Designing a minibinder against an Actinomycetes thioesterase superfamily protein

The surface this binder covers is mostly loops. One offers an arginine between a glutamine and a leucine, and another forms a hydrophobic patch of prolines and phenylalanines. The site continues across a tyrosine-bearing helix and into the loop that follows it. The target is a thioesterase superfamily protein from Actinomycetes, possibly just one domain of it, and the binder is a helical minibinder of 94 residues.

Target sequence: MSNVFECEIQARLRDINLGGHVDNVEAIRILDEARILFLRYADVSPPAGPRPGLFGGLPDGVVDLVGSQRVDYHAEMRFAPFQPFLMRLWVQRIGGSSFTVATELRVARDHEPALVAATTLVLWDHATQASWPMSDDVRATFERYAGDPVVLRG

Starting binder: GDDDDEDDEKFEALLEALEETVEKLLEKAGDDALLSEYLKLQGQQYYDNFIDYHYLFKYFPEYSDQYDDDETDELFQDYYNKFKDNMTAVVKAN

Folding the sequences together gives this model.
Amino acid sequence: MSNVFECEIQARLRDINLGGHVDNVEAIRILDEARILFLRYADVSPPAGPRPGLFGGLPDGVVDLVGSQRVDYHAEMRFAPFQPFLMRLWVQRIGGSSFTVATELRVARDHEPALVAATTLVLWDHATQASWPMSDDVRATFERYAGDPVVLRG
Amino acid sequence: GDDDDEDDEKFEALLEALEETVEKLLEKAGDDALLSEYLKLQGQQYYDNFIDYHYLFKYFPEYSDQYDDDETDELFQDYYNKFKDNMTAVVKAN
């Protein structure tokens, strides 16, 4: 069984609409925050400390660029104090120089996801100004978190 | 003062405790740059959340009236303890 990365992200009150719901812009910010934690700090579940995450083996000058993102909103993302959103992330596809991160957001642990997303990133080498073909070591790291694609409409 | 003043003092004490915990853990993390970066991010996230929760409980009776004073104190203390216990365990493991 491959690993799934889990983290908690709380929306800020100043970014929640009058009905107490997370708007679409804040939802994207939450997705970005969770993904940064995943890519940079995977393996930060207490008592384990942070280890270089999925990006720990990238050469200097290689960065990720978002190529595309698809998001399905399934349920209300209502803010509740002391109950941050529960995020689950994994890698649903690994290409030559690209990969796709699956994300599920839950309002509570035993709920179905309120939001499901697939974000495709491309590894880009600033020195060559081209996509960076994934090395075997980096691919092996991503494969530890490999999982099934999320189901999206269309 | 009144109950609002005591609540503000308790809240400020928790924020101070959070800041002190982050400082102590950063000292223990030493030159580990990745660990230090993670501690700072987690500390800032909890700090911002505390500000929002306090504001919510202070100004929005539909949330604060659901809990008595002891329950409210426990919610804030438990949230701080969650941060402290989790980050202490992370630093100890490294």

All the structures and binding effects here are computed, and none is measured. Each variant is made from the best design so far, called the baseline, and compared with it.

The first edit is L75K, in the binder's fourth helix, where leucine rests against the target's F82. It is predicted to stabilize the complex, and K75 joins the baseline. Lysine still touches F82, probably through the hydrocarbon part of its side chain. Elsewhere, binder L56 now reaches target F79, and binder Y79 reaches target P84. A closer fit around this loop may account for the gain, though the contact at position 75 does not explain it.

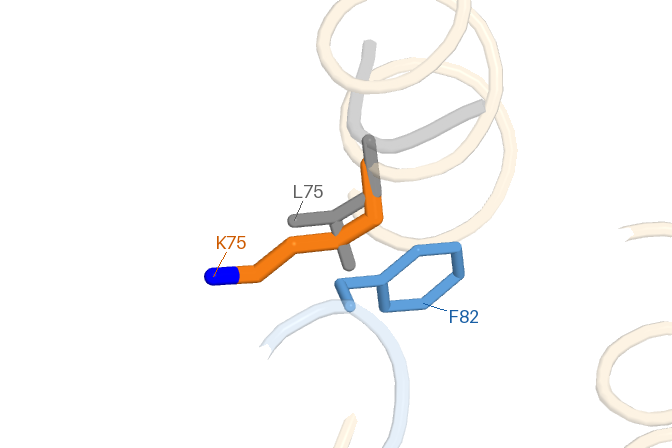
L75K beside target F82, with the old side chain in gray, the new one in orange and the target in blue. Only one of the repeated predictions is pictured each time, with dashes for its possible hydrogen bonds; the text follows the consensus of the predictions, so the two can differ.

Y53I edits the binder's second helix. The tyrosine lies against target Q10, F79, P81 and F82, and hydrogen bonds to Q10 and the backbone of F82. The prediction is a much less stable complex. Isoleucine keeps P81 and F82 but makes neither hydrogen bond, suggesting that this spot needs both the reach of the ring and its polar hydroxyl.

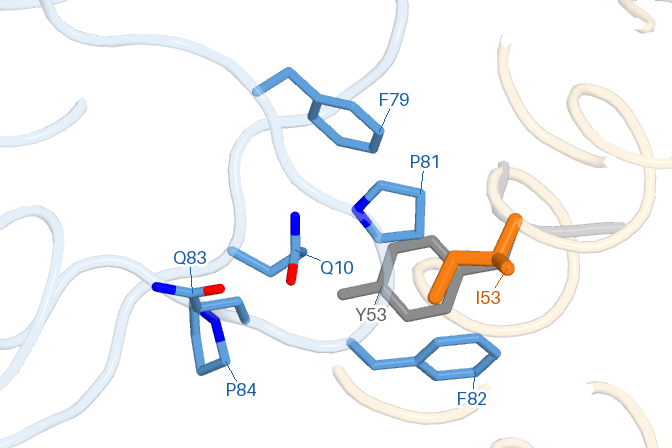
Y53I with target Q10, F79, P81, F82, Q83 and P84.

Next comes Y79E, at a binder tyrosine that touches target F82 and P84. This edit is predicted to destabilize the complex. Glutamate stays in contact with F82 but loses P84, and a charged carboxylate is probably a poor substitute for a ring against these nonpolar side chains.

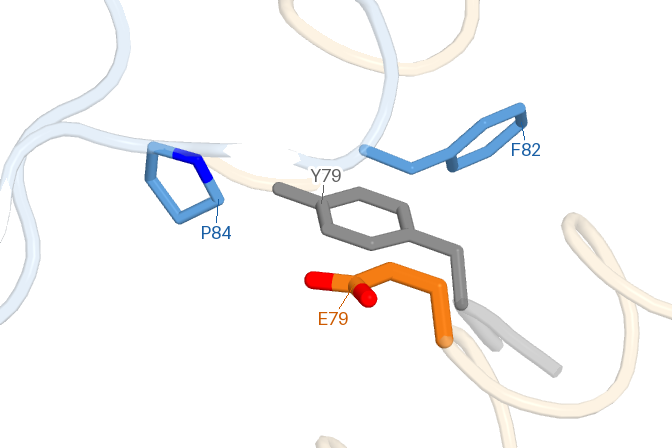
Y79E with target F82 and P84.

D32N removes the charge from a binder loop residue that has no consistent target contact in this baseline. Strong destabilization is predicted. Asparagine finds no regular partner either. Binder Y79 loses target P84, while other binder residues pick up target P47 and P50. These contacts do not explain so large an effect.

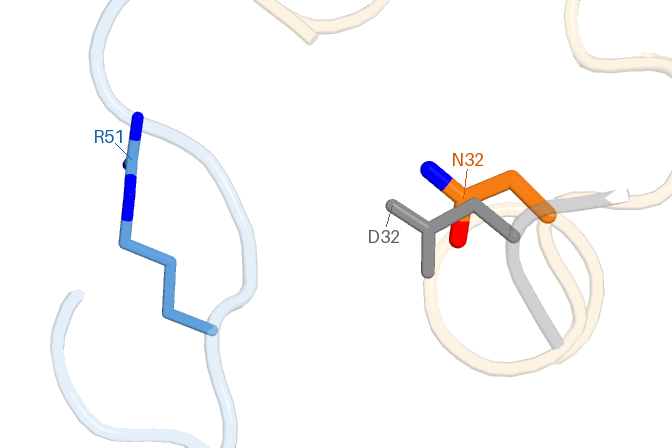
D32N with target R51.

Y38W enlarges a ring in the second helix that sits against target Y41, V44 and S45. The modelled complex becomes less stable. Tryptophan keeps Y41 and reaches target L37, but gives up V44 and S45, perhaps because the larger ring cannot settle against the loop as tyrosine does.

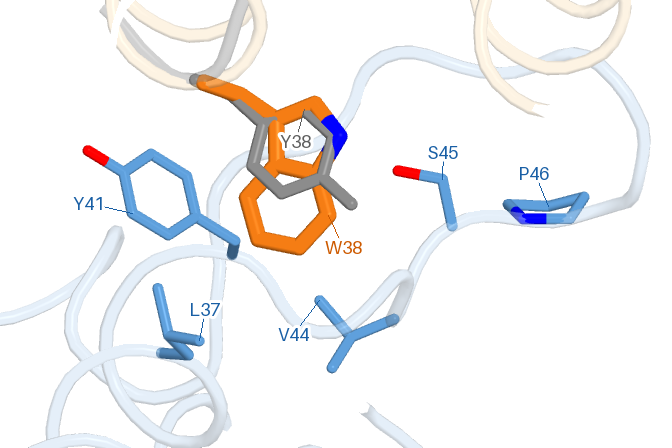
Y38W with target L37, Y41, V44, S45 and P46.

The next variant pairs N49D with L56V. Binder N49 touches target Q10, and binder L56 touches target L13 and F79. Together the edits are predicted to stabilize the complex, so both are carried forward with K75. Aspartate keeps Q10 and adds a salt bridge to target R12, while valine keeps both of leucine's partners. Binder Y63 also gains target F79. The new charge pair is a plausible cause, although this variant cannot separate the two edits.

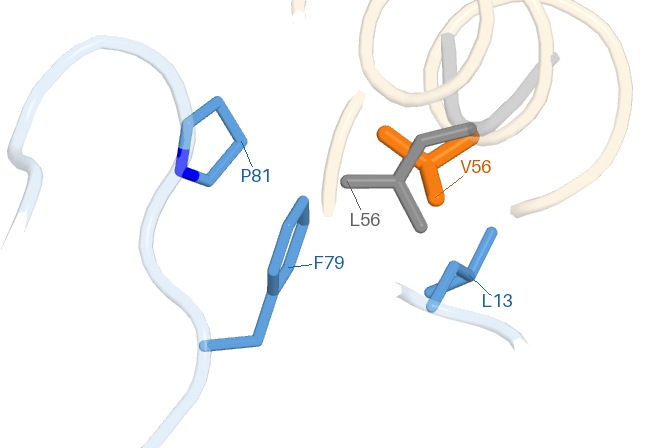
L56V with target L13, F79 and P81.

On this new baseline, D49N is combined with Y53I, changing the aspartate paired with target R12 and the tyrosine bonded to target Q10 and F82. The pair is predicted to destabilize the complex greatly. Asparagine makes a hydrogen bond to R12 in place of the salt bridge, and isoleucine loses the tyrosine's hydrogen bonds and its contact with target F79. Binder D52 also loses its salt bridge to R12. Either edit could contribute.

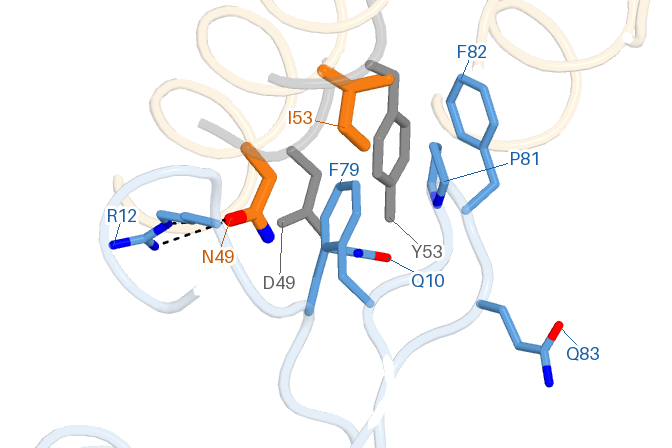
Y53I and D49N with target Q10, R12, F79, P81, F82 and Q83.

Another variant combines D49N with L41F, at a binder leucine that leans on target Y41. Predicted stability falls sharply. Position 49 again trades its salt bridge for a hydrogen bond, and phenylalanine touches target L37 instead of Y41. A salt bridge that binder D32 makes with target R51 in this baseline also disappears. The effect of the phenylalanine itself remains unclear.

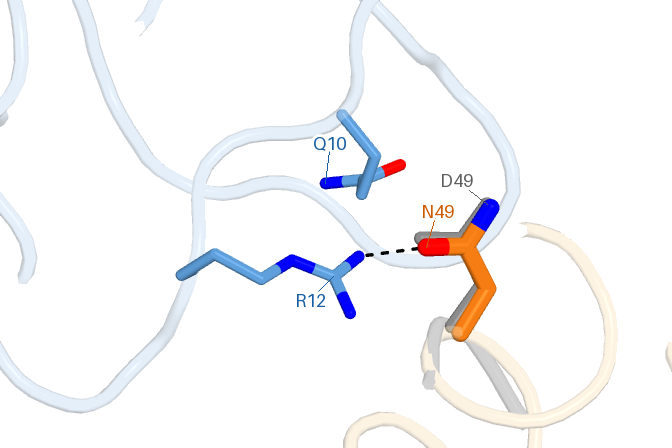
D49N, from the variant that also carries L41F, with target Q10 and R12.

D49N then appears alone, replacing the carboxylate beside target Q10 and R12 with a neutral amide. This is predicted to destabilize the complex strongly. Asparagine touches only Q10, and binder D32 and N94 both lose their links to target R51. Since aspartate and asparagine are nearly the same size, charge is the likely difference. That points to N49D as the useful half of the earlier pairing with L56V.

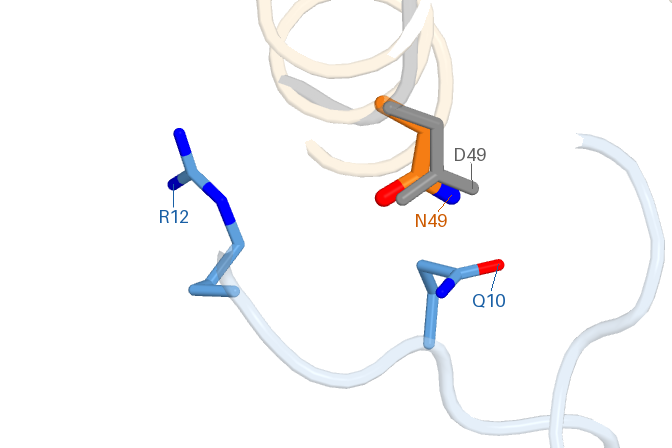
D49N with target Q10 and R12.

K75L and V90I come together in the fourth helix, where the lysine touches target F82 and the valine touches target P46. Predicted stability is essentially unchanged, and the baseline keeps K75 and V90. Leucine retains F82, while isoleucine spreads across target V44, S45, P46 and A48. The extra packing might offset the cost of undoing L75K, but V90I is not tested alone.

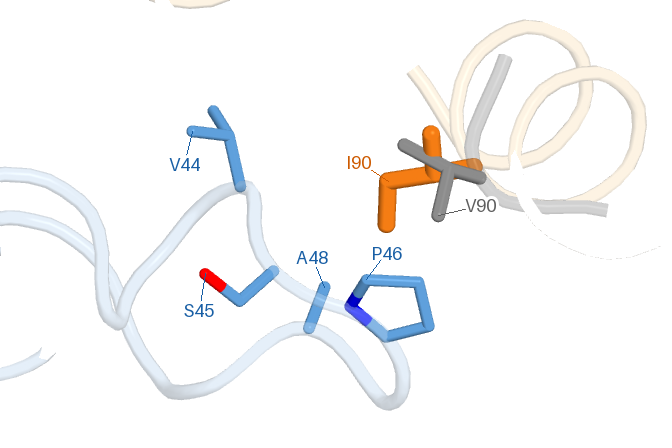
V90I with target V44, S45, P46 and A48.

D32W and Y55W introduce two tryptophans. In the baseline, binder D32 pairs with target R51, and binder Y55 lies against target L13. The variant is predicted to destabilize the complex severely. No reliable bound arrangement emerges, so its contacts cannot be described. Lost charge or added bulk could be responsible, and neither edit can be singled out.

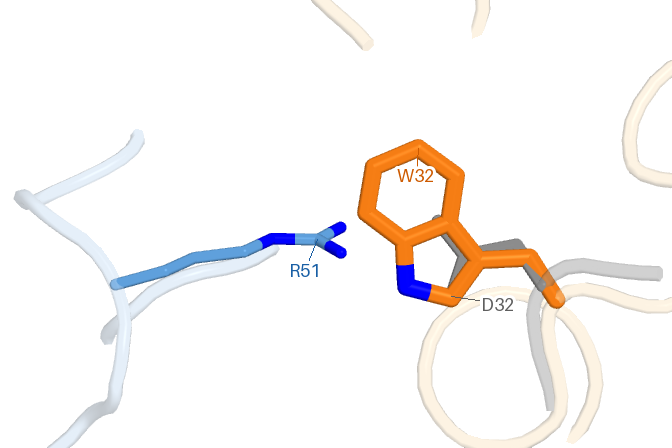
D32W with target R51, shown with the variant laid onto the earlier design's pose.

Y53I returns as a single edit, now with D49 and V56 in place. The tyrosine still spans target Q10, F79, P81 and F82. The edit is predicted to destabilize this complex too. Isoleucine touches Q10, P81 and F82 without hydrogen bonding, and binder D52 loses its salt bridge to target R12. The loss on both baselines supports the idea that hydrophobic contact alone cannot replace this tyrosine.

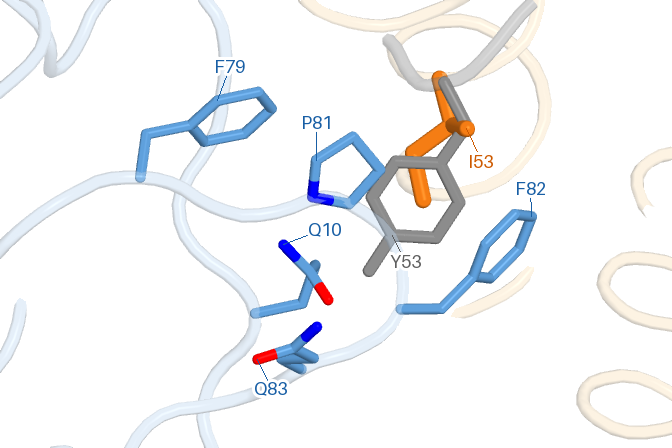
Y53I with target Q10, F79, P81, F82 and Q83.

E37D shortens a binder glutamate that rests against target Y41 and hydrogen bonds to it. A large drop in stability is predicted. Aspartate only grazes Y41, and the hydrogen bond is gone. Binder L34 also loses Y41, and binder D32 and Q45 lose target R51 and E33, respectively. The charge is the same, so reach seems to be what matters here.

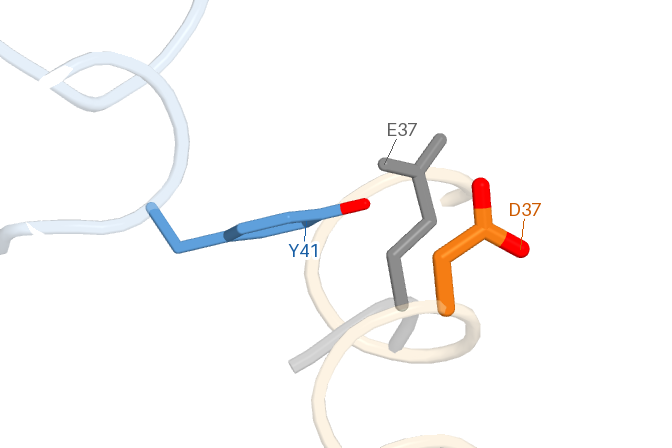
E37D with target Y41.

L35F is tried with D52Q. Binder L35 only brushes target V44, whereas binder D52 forms a salt bridge with target R12, touches target L13 and hydrogen bonds to its backbone. The computed complex is far less stable. Phenylalanine finds no lasting contact. Glutamine bonds to the backbone of target A11 and L13 and touches R12, L13 and F79, but cannot form the salt bridge. Losing that charge may outweigh the added contacts, though L35F could share the blame.

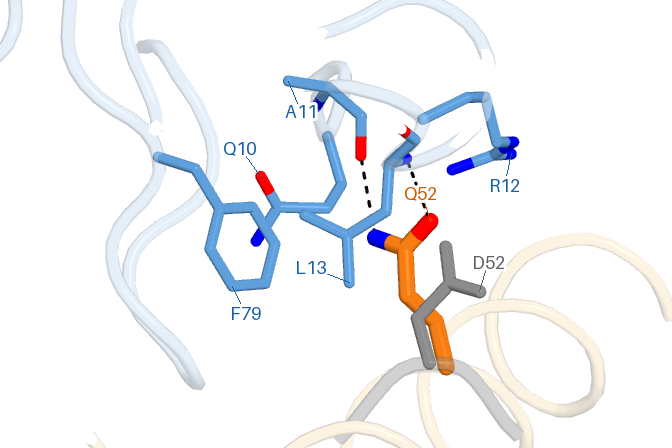
D52Q with target Q10, A11, R12, L13 and F79.

L34M and Y38R change residues one helical turn apart. Both originals touch target Y41 and V44, and the tyrosine also reaches target L37 and S45. The combination is predicted to destabilize the complex. Methionine shifts to target R51 and P52, arginine keeps only Y41, and binder D32 and N94 lose their links to R51. As with Y38W, weaker packing around V44 is a possible cause, but the two edits are not separated.

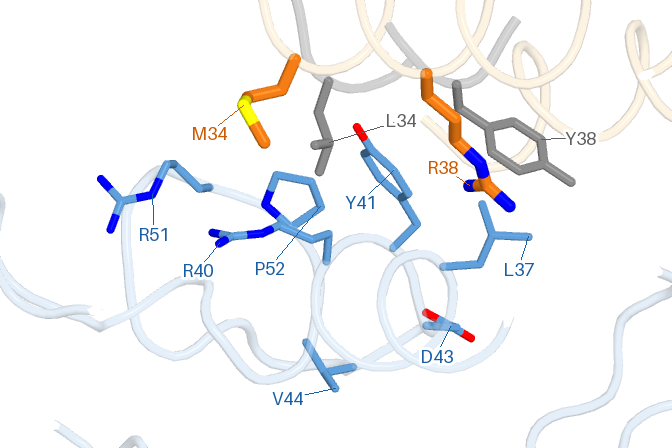
L34M and Y38R with target L37, R40, Y41, D43, V44, R51 and P52.

The best design overall carries N49D, L56V and L75K. It is predicted to form a much more stable complex than the starting binder, and its interface is modelled with confidence.

Final binder: GDDDDEDDEKFEALLEALEETVEKLLEKAGDDALLSEYLKLQGQQYYDDFIDYHYVFKYFPEYSDQYDDDETDEKFQDYYNKFKDNMTAVVKAN

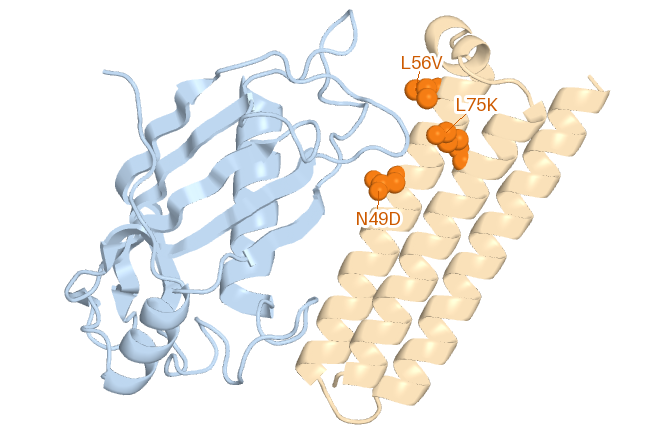
The whole final complex, with the target in pale blue, the binder in pale orange and the side chains changed by N49D, L56V and L75K as orange spheres.

Against this target, the predictions favor negative charge around target R12, supplied by binder D49 and D52. The evidence is clearest for D49, since D52 changes only alongside another edit. They also favor tyrosine at binder position 53, where it can hydrogen bond to target Q10 and the F82 backbone while covering the hydrophobic loop. Binder V56, F57, Y63, F76 and Y79 line that same loop, and lysine is preferred to leucine at position 75 when changed alone.

Around target Y41, the favored binder has a glutamate at 37 long enough to hydrogen bond, a tyrosine at 38, and leucines at 34 and 41, though the leucines are never tested separately. Aspartate is favored at binder position 32, where it can pair with target R51. The changes to avoid, by these predictions, are neutralizing binder D32 or D49, shortening E37, enlarging Y38 to tryptophan, and trading the rings of Y53 and Y79 for isoleucine and glutamate, respectively.